# Designing an antibody against a bacterial sulfur carrier

A histidine on a surface loop, with hydrophobic residues nearby and charged ones farther out, marks this site on the bacterial molybdopterin synthase sulfur carrier subunit. The binder is an antibody Fv. All structures and outcomes here come from computation, and none has been measured in the lab.

Target sequence: MSSTVEITVLYFAALREQAGKEQEKIHVAEDCTAAALYEQLSQQYRFTLPQERVRAAVNHAFADWLQPLAANDIVAFIPPVAGG

Starting design: VH: QVQLVQSGAEVKKPGASVKVSCKASGYISRFDFINWMRQAPGQGLEWMGWIFQSDGKTTYADKFQGRVTFTLDTSISTAYMELSRLRSDDTAVYYCARLGLPFEVLAWAFDIWGQGTLVTVSS VL: DVVMTQSPLSLPVTLGQPASISCRSSQSLVDSDGSSELHWYLQKPGQSPQLLIYLVSNRASGVPDRFSGSGSGTDFTLKISRVEAEDVGVYYCMQLLPRGHTFGQGTKLEIK

Predicted structure:
């Protein structure tokens, strides 16, 4: 049985519009990756941008999509600036 | 222009505590981190940790865990670093710096630093 | 923990000559799209550190084009094509990571 950790997601540009919020605290499984989180949120909010068009940052450092998230991580999904 | 202005130099005895302030003048995002570094005389820079401005959550470097506390007073745009149980090897210049979101104005690295606060610990 | 190792630690240079500073990381700094969070700072005597190069090779605003950065993986280099008196100070590389940051030991550049 895996436990969960709390993280905070920041939404920008089209993702903020689609989520309807700037930030959100979310409980995720301990081994959740940024990629798994983006897939979950993309399904929940019907994001129109696929993962390859977006960059992940964890605590404002660009991050590997497959690195596991940890408690209190601040996760940002950063869409392209123009023409996105 | 954004500036980080730190409190003045401190002289402390071993075993005491010190609290350094870092006040932002100008706009700073609630999604920025405030980071703390120190530099002992003649030595390099050492990262101590950060505080997230939106919710005040902190991360401390292992070396300082248990002795350092970061806090915020958002009403006056000020971050604080308190270091307890001071030793002579805590003598250093202490710096604050901001870390902003990637791609938001050149805030990808520590682009804005405070002027530094000299803390001298002597018996 | 990631350890950042700079070489040399002391760098006396004749005015007008080139200089080169190496920074090596104990772990690869490549993220999932090939970008590296490796940054360079200059601390001039009596001053706070200032950002010089970000993301390996990008000059910060106001930094002259005689400064250039390069590298990938674990090996990074800062070059000054022609050293001027105003370039004196201590140069630091820094890794920005999701769990914290690490500075190199510093390279003190002096005019000989």
């Amino acid at each position: 049985m895996s436990s969960t950790v709390e993280i905070t997601v920041l939404y920008f540009a089209a993702l903020r519009e689609q989520a309807g919020k700037e930030q959100e605290k979310i409980h995720v499984a301990e081994d959740c990756t940024a990629a798994a989180l983006y897939e979950q949120l993309s399904q929940q909010y019907r994001f129109t941008l696929p993962q390859e068009r977006v960059r992940a940052a964890v605590n404002h450092a660009f991050a590997d999509w497959l690195q596991p998230l940890a408690a209190n991580d601040i996760v940002a999904f950063i869409p392209p600036v123009a023409g996105g | 222009q954004v500036q980080l202005v730190q409190s003045g130099a401190e002289v402390k005895k071993p075993g005491a505590s010190v609290k350094v302030s870092c006040k932002a003048s100008g706009y700073i995002s609630r999604f920025d981190f405030i980071n703390w570094m120190r530099q002992a005389p003649g030595q390099g820079l050492e990262w101590m940790g950060w505080i997230f401005q939106s919710d005040g959550k902190t991360t401390y470097a292992d070396k300082f865990q248990g002795r350092v506390t970061f806090t915020l007073d958002t009403s006056i745009s000020t971050a604080y670093m308190e270091l307890s149980r001071l030793r002579s090897d805590d003598t250093a210049v202490y710096y604050c710096a901001r870390l902003g979101l990637p791609f938001e104005v050149l805030a990808w690295a520590f682009d804005i630093w405070g002027q530094g606060t000299l803390v001298t610990v002597s018996s | 923990d990631v350890v950042m190792t700079q070489s040399p630690l002391s760098l006396p240079v004749t005015l007008g000559q080139p200089a080169s500073i190496s920074c090596r990381s104990s772990q690869s700094l490549v993220d999932s799209d090939g970008s590296s969070e490796l940054h360079w700072y200059l601390q001039k005597p009596g001053q706070s550190p200032q950002l010089l190069i970000y993301l390996v090779s990008n000059r910060a605003s106001g930094v002259p084009d005689r400064f250039s950065g390069s590298g990938s993986g674990t090996d990074f280099t800062l070059k000054i094509s022609r050293v001027e008196a105003e370039d004196v100070g201590v140069y630091y590389c820094m890794q920005l990571l999701p769990r914290g940051h690490t500075f190199g030991q510093g390279t003190k550049l002096e005019i000989k």

Binder residues carry a VH or VL label and are numbered sequentially along each chain, not by an antibody scheme. At the start, VH F33 in CDR-H1 and VH L99, L101 and P102 in CDR-H3 surround that histidine, target H60. VL covers target A61 and F62, and salt bridges reach target E6, E22, K25, R55 and D73. Each trial alters the baseline, the best design so far, and is compared with it.

## Trial 1

What do VH R30K and L101R do together with VL E37L and P98Y? Predicted affinity is far lower, and the variant cannot be placed reliably on the target. In the baseline, VH L101 lies against target F12 and H60, while VL P98 in CDR-L3 fits against target V58 and A61. Charge or bulk may be unwelcome in these spaces, but no change is isolated.

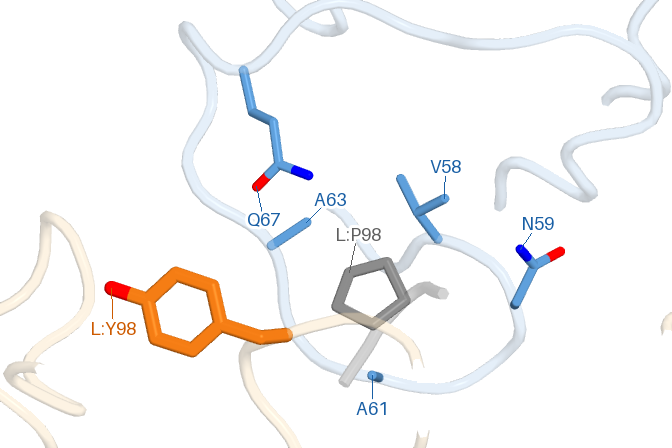
VL P98Y, laid onto the baseline pose near target V58, N59 and A61, with the old side chain gray, the new one orange and target residues blue. In every panel, a dashed line is a polar contact in that particular model; the text follows the consensus of the predictions, so the two can differ.

## Trial 2

How does VL D33N, in CDR-L1, fare? It ranks higher and becomes the baseline. The aspartate forms a salt bridge with target R55, whereas the similarly sized, neutral asparagine simply rests against it. Next door, VL S32 gains a hydrogen bond to the backbone of target W65. The benefit may therefore come from how the loop settles in this particular design.

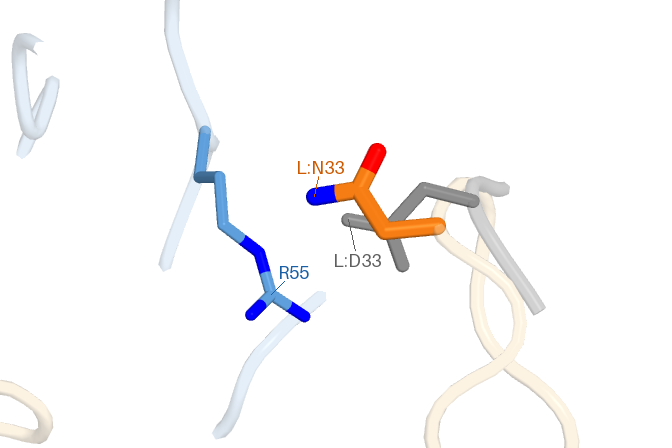
VL D33N beside target R55.

## Trial 3

What follows from VH L99Q and P102F with VL S32R and P98W? The result is a far poorer predicted binder with no dependable pose. Both baseline prolines sit against the target, VH P102 at target A57, H60, F62 and I78, so large rings plausibly crowd the interface. The changes also replace VH L99 beside target H60 and VL S32, which hydrogen-bonds to target D64.

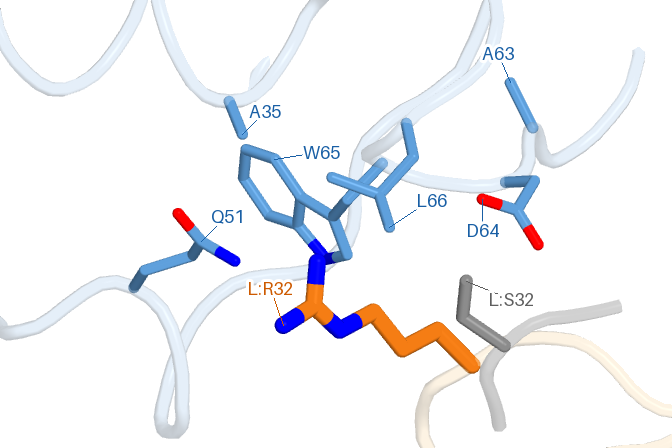
VL S32R near target A63, D64 and W65.

## Trial 4

Where do VH R30S, W50V and L99S with VL L97V leave the design? It ranks far lower, and its placement is uncertain. Every side chain shrinks. In the baseline, VH R30 pairs with target E22, VH W50 covers target N59 and VH L99 meets target H60, while VL L97 only grazes target A61. Lost packing is a reasonable explanation.

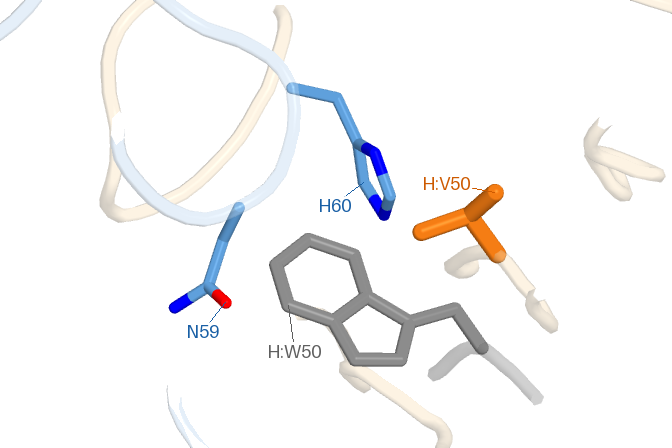
VH W50V beside target N59 and H60.

## Trial 5

What happens with VH G100F and L101I plus VL E37M and R99Y? The calculation strongly disfavors the set and settles on no trustworthy complex. Baseline VL R99 forms a salt bridge with target D73 and a hydrogen bond to the backbone of target P68. Tyrosine cannot supply that charge, and a ring replacing VH G100 may crowd target H60, though neither effect is tested alone.

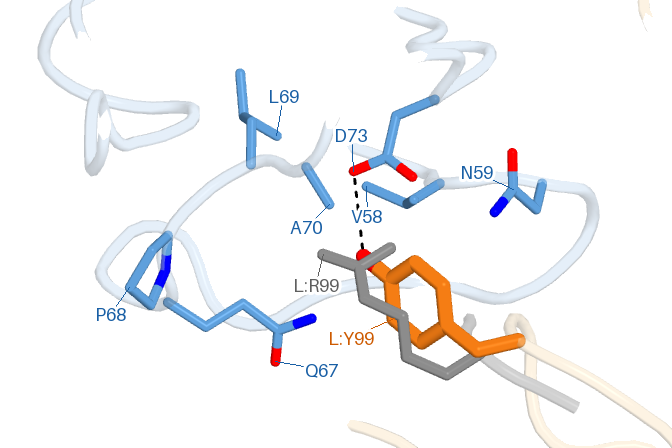
VL R99Y near target P68 and D73.

## Trial 6

How do VH K57F and G100S combine with VL L97N and R99H? They are predicted to be strongly deleterious, leaving the binding geometry unresolved. Baseline VH G100 and VL L97 hardly reach the target, and VH K57 leans on target N72. VL R99H is one suspect, since a shorter, mostly neutral histidine is unlikely to preserve the salt bridge to target D73.

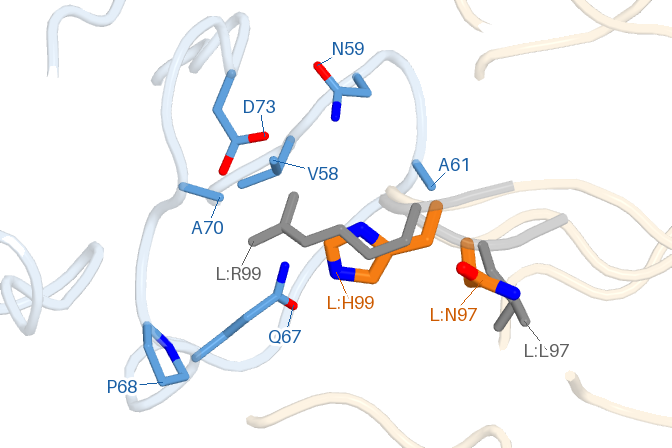
VL R99H and L97N near target A61, P68 and D73.

## Trial 7

What is the effect of VH R30S and W50L with VL E37I and L96Y? Predicted affinity is much lower, and the new contacts cannot be read with confidence. Isoleucine cannot reproduce the side-chain hydrogen bond from VL E37 to the backbone of target F62. The set also removes an aromatic ring from beside target N59 and adds one near target A61, so several causes are possible.

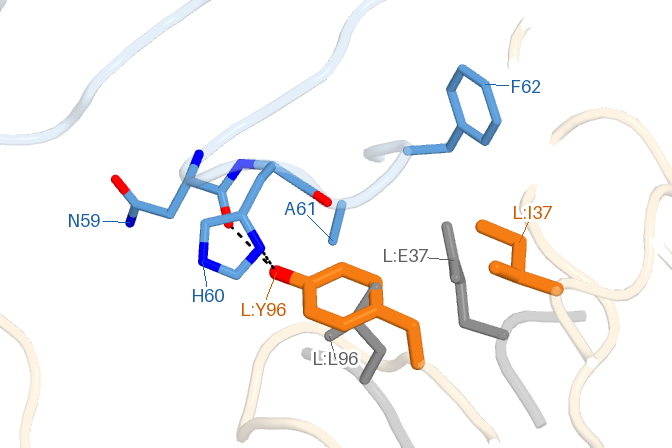
VL L96Y and E37I beside target H60, A61 and F62.

## Trial 8

How does the design respond to VH R30G and F33E with VL S32N and N33S? It ranks far lower, with no convincing docked arrangement. Baseline VH F33 covers target N59, H60 and I74, where burying a glutamate could be costly. Glycine also gives up the charge facing target E22, and the VL changes alter the residues facing target R55 and D64.

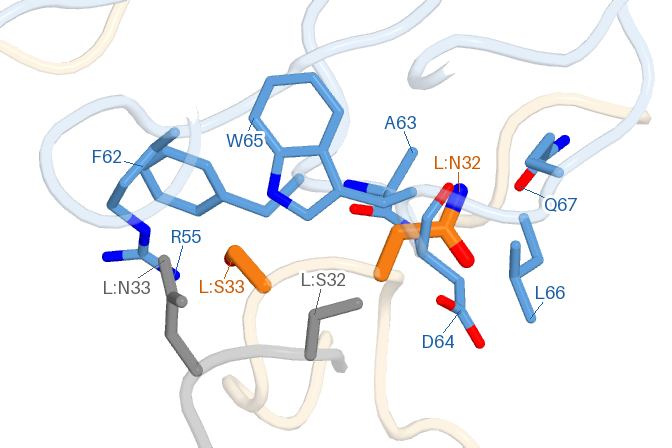
VL S32N and N33S, laid onto the baseline pose near target R55, D64 and W65.

## Trial 9

What does VH F31H, in CDR-H1, do alone? It makes a poorer predicted binder. Phenylalanine lies against target L10, E22 and Q23. Histidine keeps the contact with target L10 and the backbone hydrogen bond to target H60, but trades the remaining packing for a hydrogen bond to target Q23. This patch appears to value a nonpolar ring's coverage above an added polar bond.

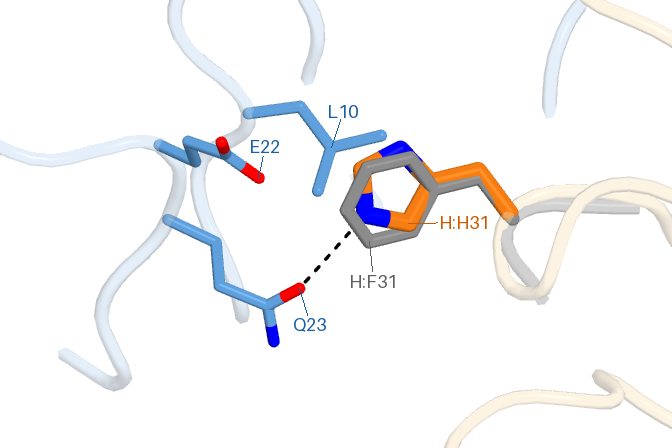
VH F31H beside target L10, E22 and Q23.

## Trial 10

And the neighboring VH R30K, by itself? The change is predicted to be neutral and is not kept. Lysine forms a salt bridge with target E22 just as arginine does, suggesting that either positive side chain serves.

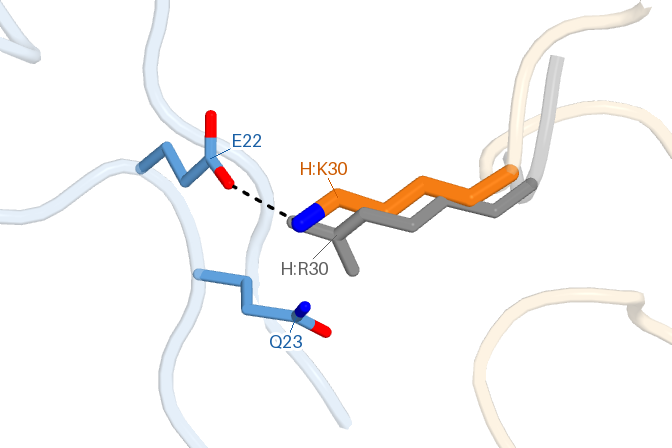
VH R30K near target E22 and Q23.

## Trial 11

What comes of VH R30S, F33Y and F103I with VL D31Y? Predicted affinity is lower. VH S30 and VL Y31 make no lasting contact, forfeiting salt bridges to target E22 and R55. VH Y33 gains a hydrogen bond to target N59 but leaves target I74, and VH I103 keeps target F12 but loses target I78. Together, the losses seem to outweigh the new bond.

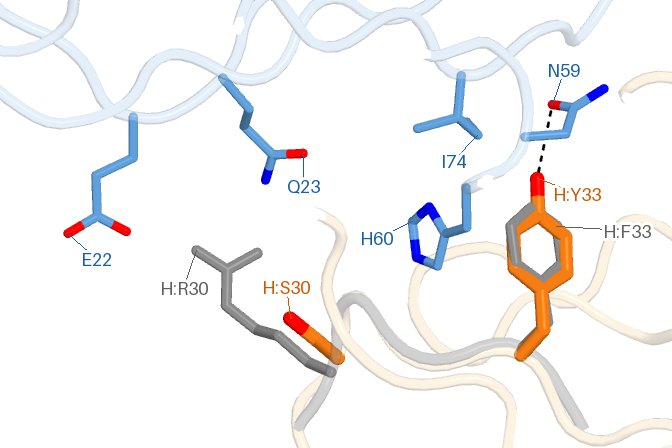
VH F33Y and R30S near target E22, N59, H60 and I74.

## Trial 12

How do VH R30K and P102A fare with VL L96V and P98G? The combination is heavily disfavored by the calculation, which finds no reliable orientation. Because VH R30K is neutral alone, suspicion falls on the others. They trim side chains that meet target V58, A61, F62 and I78, and removing prolines may also loosen CDR-H3 and CDR-L3.

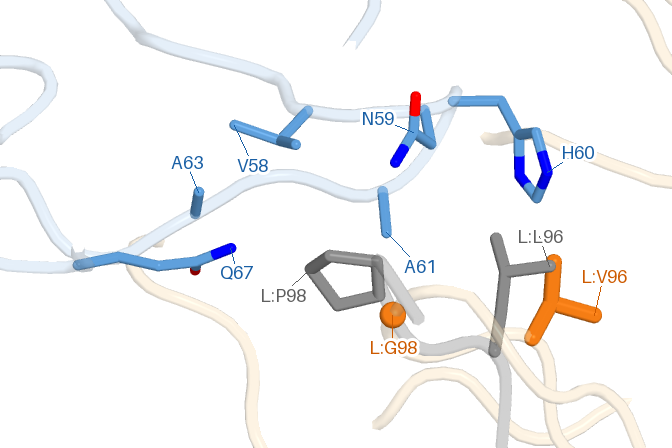
VL P98G and L96V near target V58, N59 and A61.

## Trial 13

What do VH R30K, F33L, K57R and W108F do together? Predicted affinity is higher, and all four changes enter the baseline.

In CDR-H2, VH K57 touches only target N72. Arginine, with its broad, donor-rich tip, adds packing against target I74 and hydrogen bonds to target T8 and the N72 backbone, despite approaching the positive target K25. In CDR-H3, VH W108 meets only target F62, whereas the smaller phenylalanine also reaches target A57, H60 and A61. VH L33 retains just target H60, VH W50 picks up target I74, and VH K30 keeps its salt bridge.

There are costs too: VL S35 and E37 lose their hydrogen bonds to the target, and VH P102 leaves target H60. The new arginine and phenylalanine are plausible contributors, but neither can be credited separately.

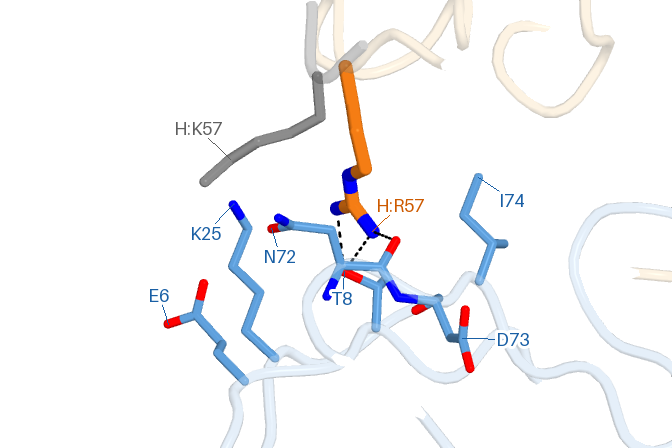
VH K57R among target T8, K25, N72 and I74.

## Trial 14

What does lengthening an amide through VL N33Q do? The variant ranks about the same, so the baseline stands. Glutamine rests against target R55 as asparagine does. VL P98 loses its backbone hydrogen bond to target N59, with no evident net cost.

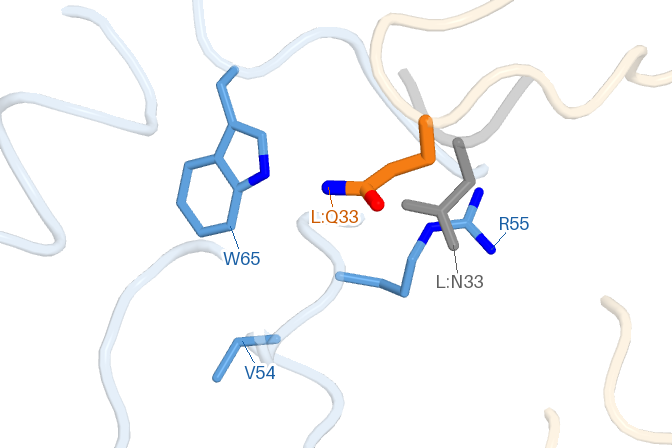
VL N33Q near target V54, R55 and W65.

## Trial 15

What results from VH K30D, S54Y and F108V with VL N33Y? This is a poorer predicted binder. VH D30 loses the salt bridge to target E22, whose charge it now shares, and VH V108 no longer holds any contact around target H60. VH Y54 replaces a hydrogen bond to target Q23 with packing. VL Y33 gains contacts with target F62 and W65 and the nearby backbone, but VL D31 loses its salt bridge to target R55. Any benefit from that tyrosine is apparently outweighed.

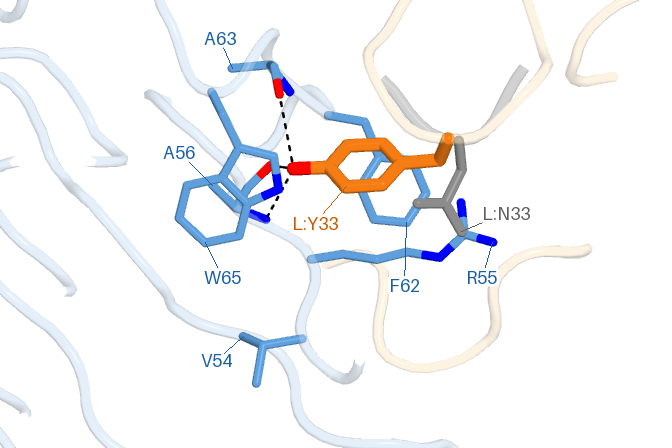
VL N33Y among target R55, F62 and W65.

## Trial 16

How does VL S32H, in CDR-L1, compare? Predicted affinity is essentially unchanged, and serine stays. Histidine still lies against target D64 and W65 but lacks serine's hydrogen bond to the backbone of target A63. VL E37 regains its bond to the backbone of target F62, which may compensate.

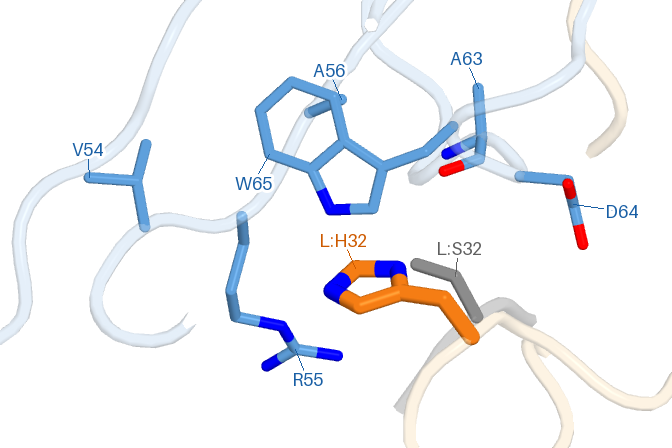
VL S32H near target A63, D64 and W65.

## Trial 17

What happens when VL N33D restores the starting residue? The reversal is predicted to be neutral, and asparagine is retained. Aspartate keeps the packing against target R55 and restores the salt bridge, while VL E37 again bonds to the backbone of target F62. Asparagine's advantage in trial 2 thus seems to depend on the surrounding design, for reasons the contacts do not settle.

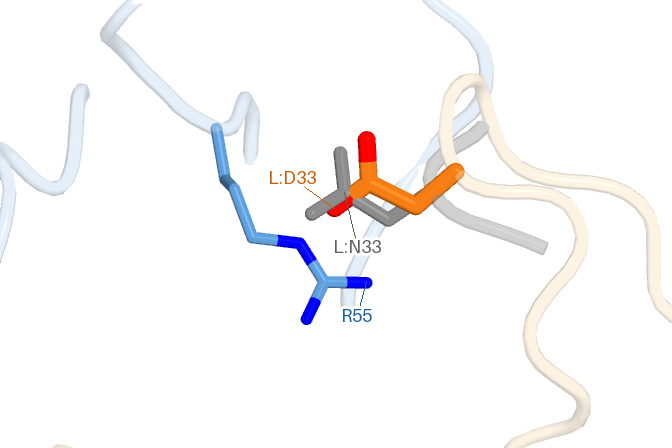
VL N33D beside target R55.

## The resulting design

The best design is the baseline from trial 13, carrying VL D33N and VH R30K, F33L, K57R and W108F. It ranks far higher than the start, and its interface is predicted with confidence.

Final design: VH: QVQLVQSGAEVKKPGASVKVSCKASGYISKFDLINWMRQAPGQGLEWMGWIFQSDGRTTYADKFQGRVTFTLDTSISTAYMELSRLRSDDTAVYYCARLGLPFEVLAFAFDIWGQGTLVTVSS VL: DVVMTQSPLSLPVTLGQPASISCRSSQSLVDSNGSSELHWYLQKPGQSPQLLIYLVSNRASGVPDRFSGSGSGTDFTLKISRVEAEDVGVYYCMQLLPRGHTFGQGTKLEIK

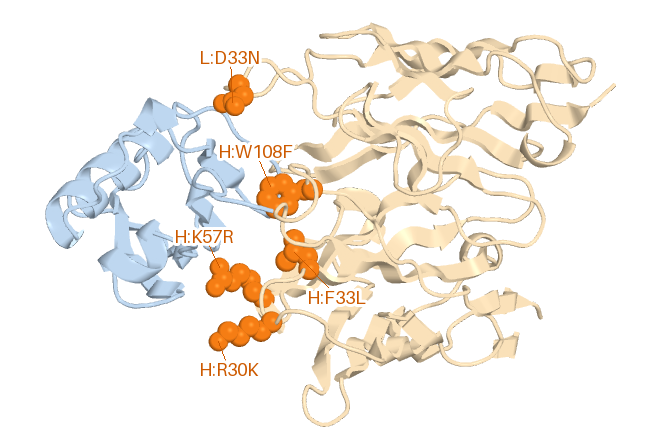
The whole final complex, with the target pale blue, the binder pale orange and side chains that differ from the start as orange spheres.

## What this target wants

The predictions favor close, nonpolar packing around target H60 and its neighbors F12, A61, F62 and I78. VH L33, L99, L101, P102, F103 and F108 supply it, along with VL L96 and P98. Beside target L10, VH position 31 does better with phenylalanine than histidine, and VH W50 and F52 cover target I74.

Around that core, the favored design matches charges: lysine or arginine at VH position 30 for target E22, VH D55 for target K25, VL D31 for target R55 and VL R99 for target D73. VH R57 adds hydrogen bonds at target T8 and N72. CDR-L1 offers some freedom in the final design, accepting serine or histidine at VL position 32 and asparagine, glutamine or aspartate at VL position 33.

The predictions disfavor sets of changes that replace the interface prolines, put charge into the core or strip the outer salt bridges to target E22 and D73. Because those changes come in groups, the warnings apply most firmly to the combinations.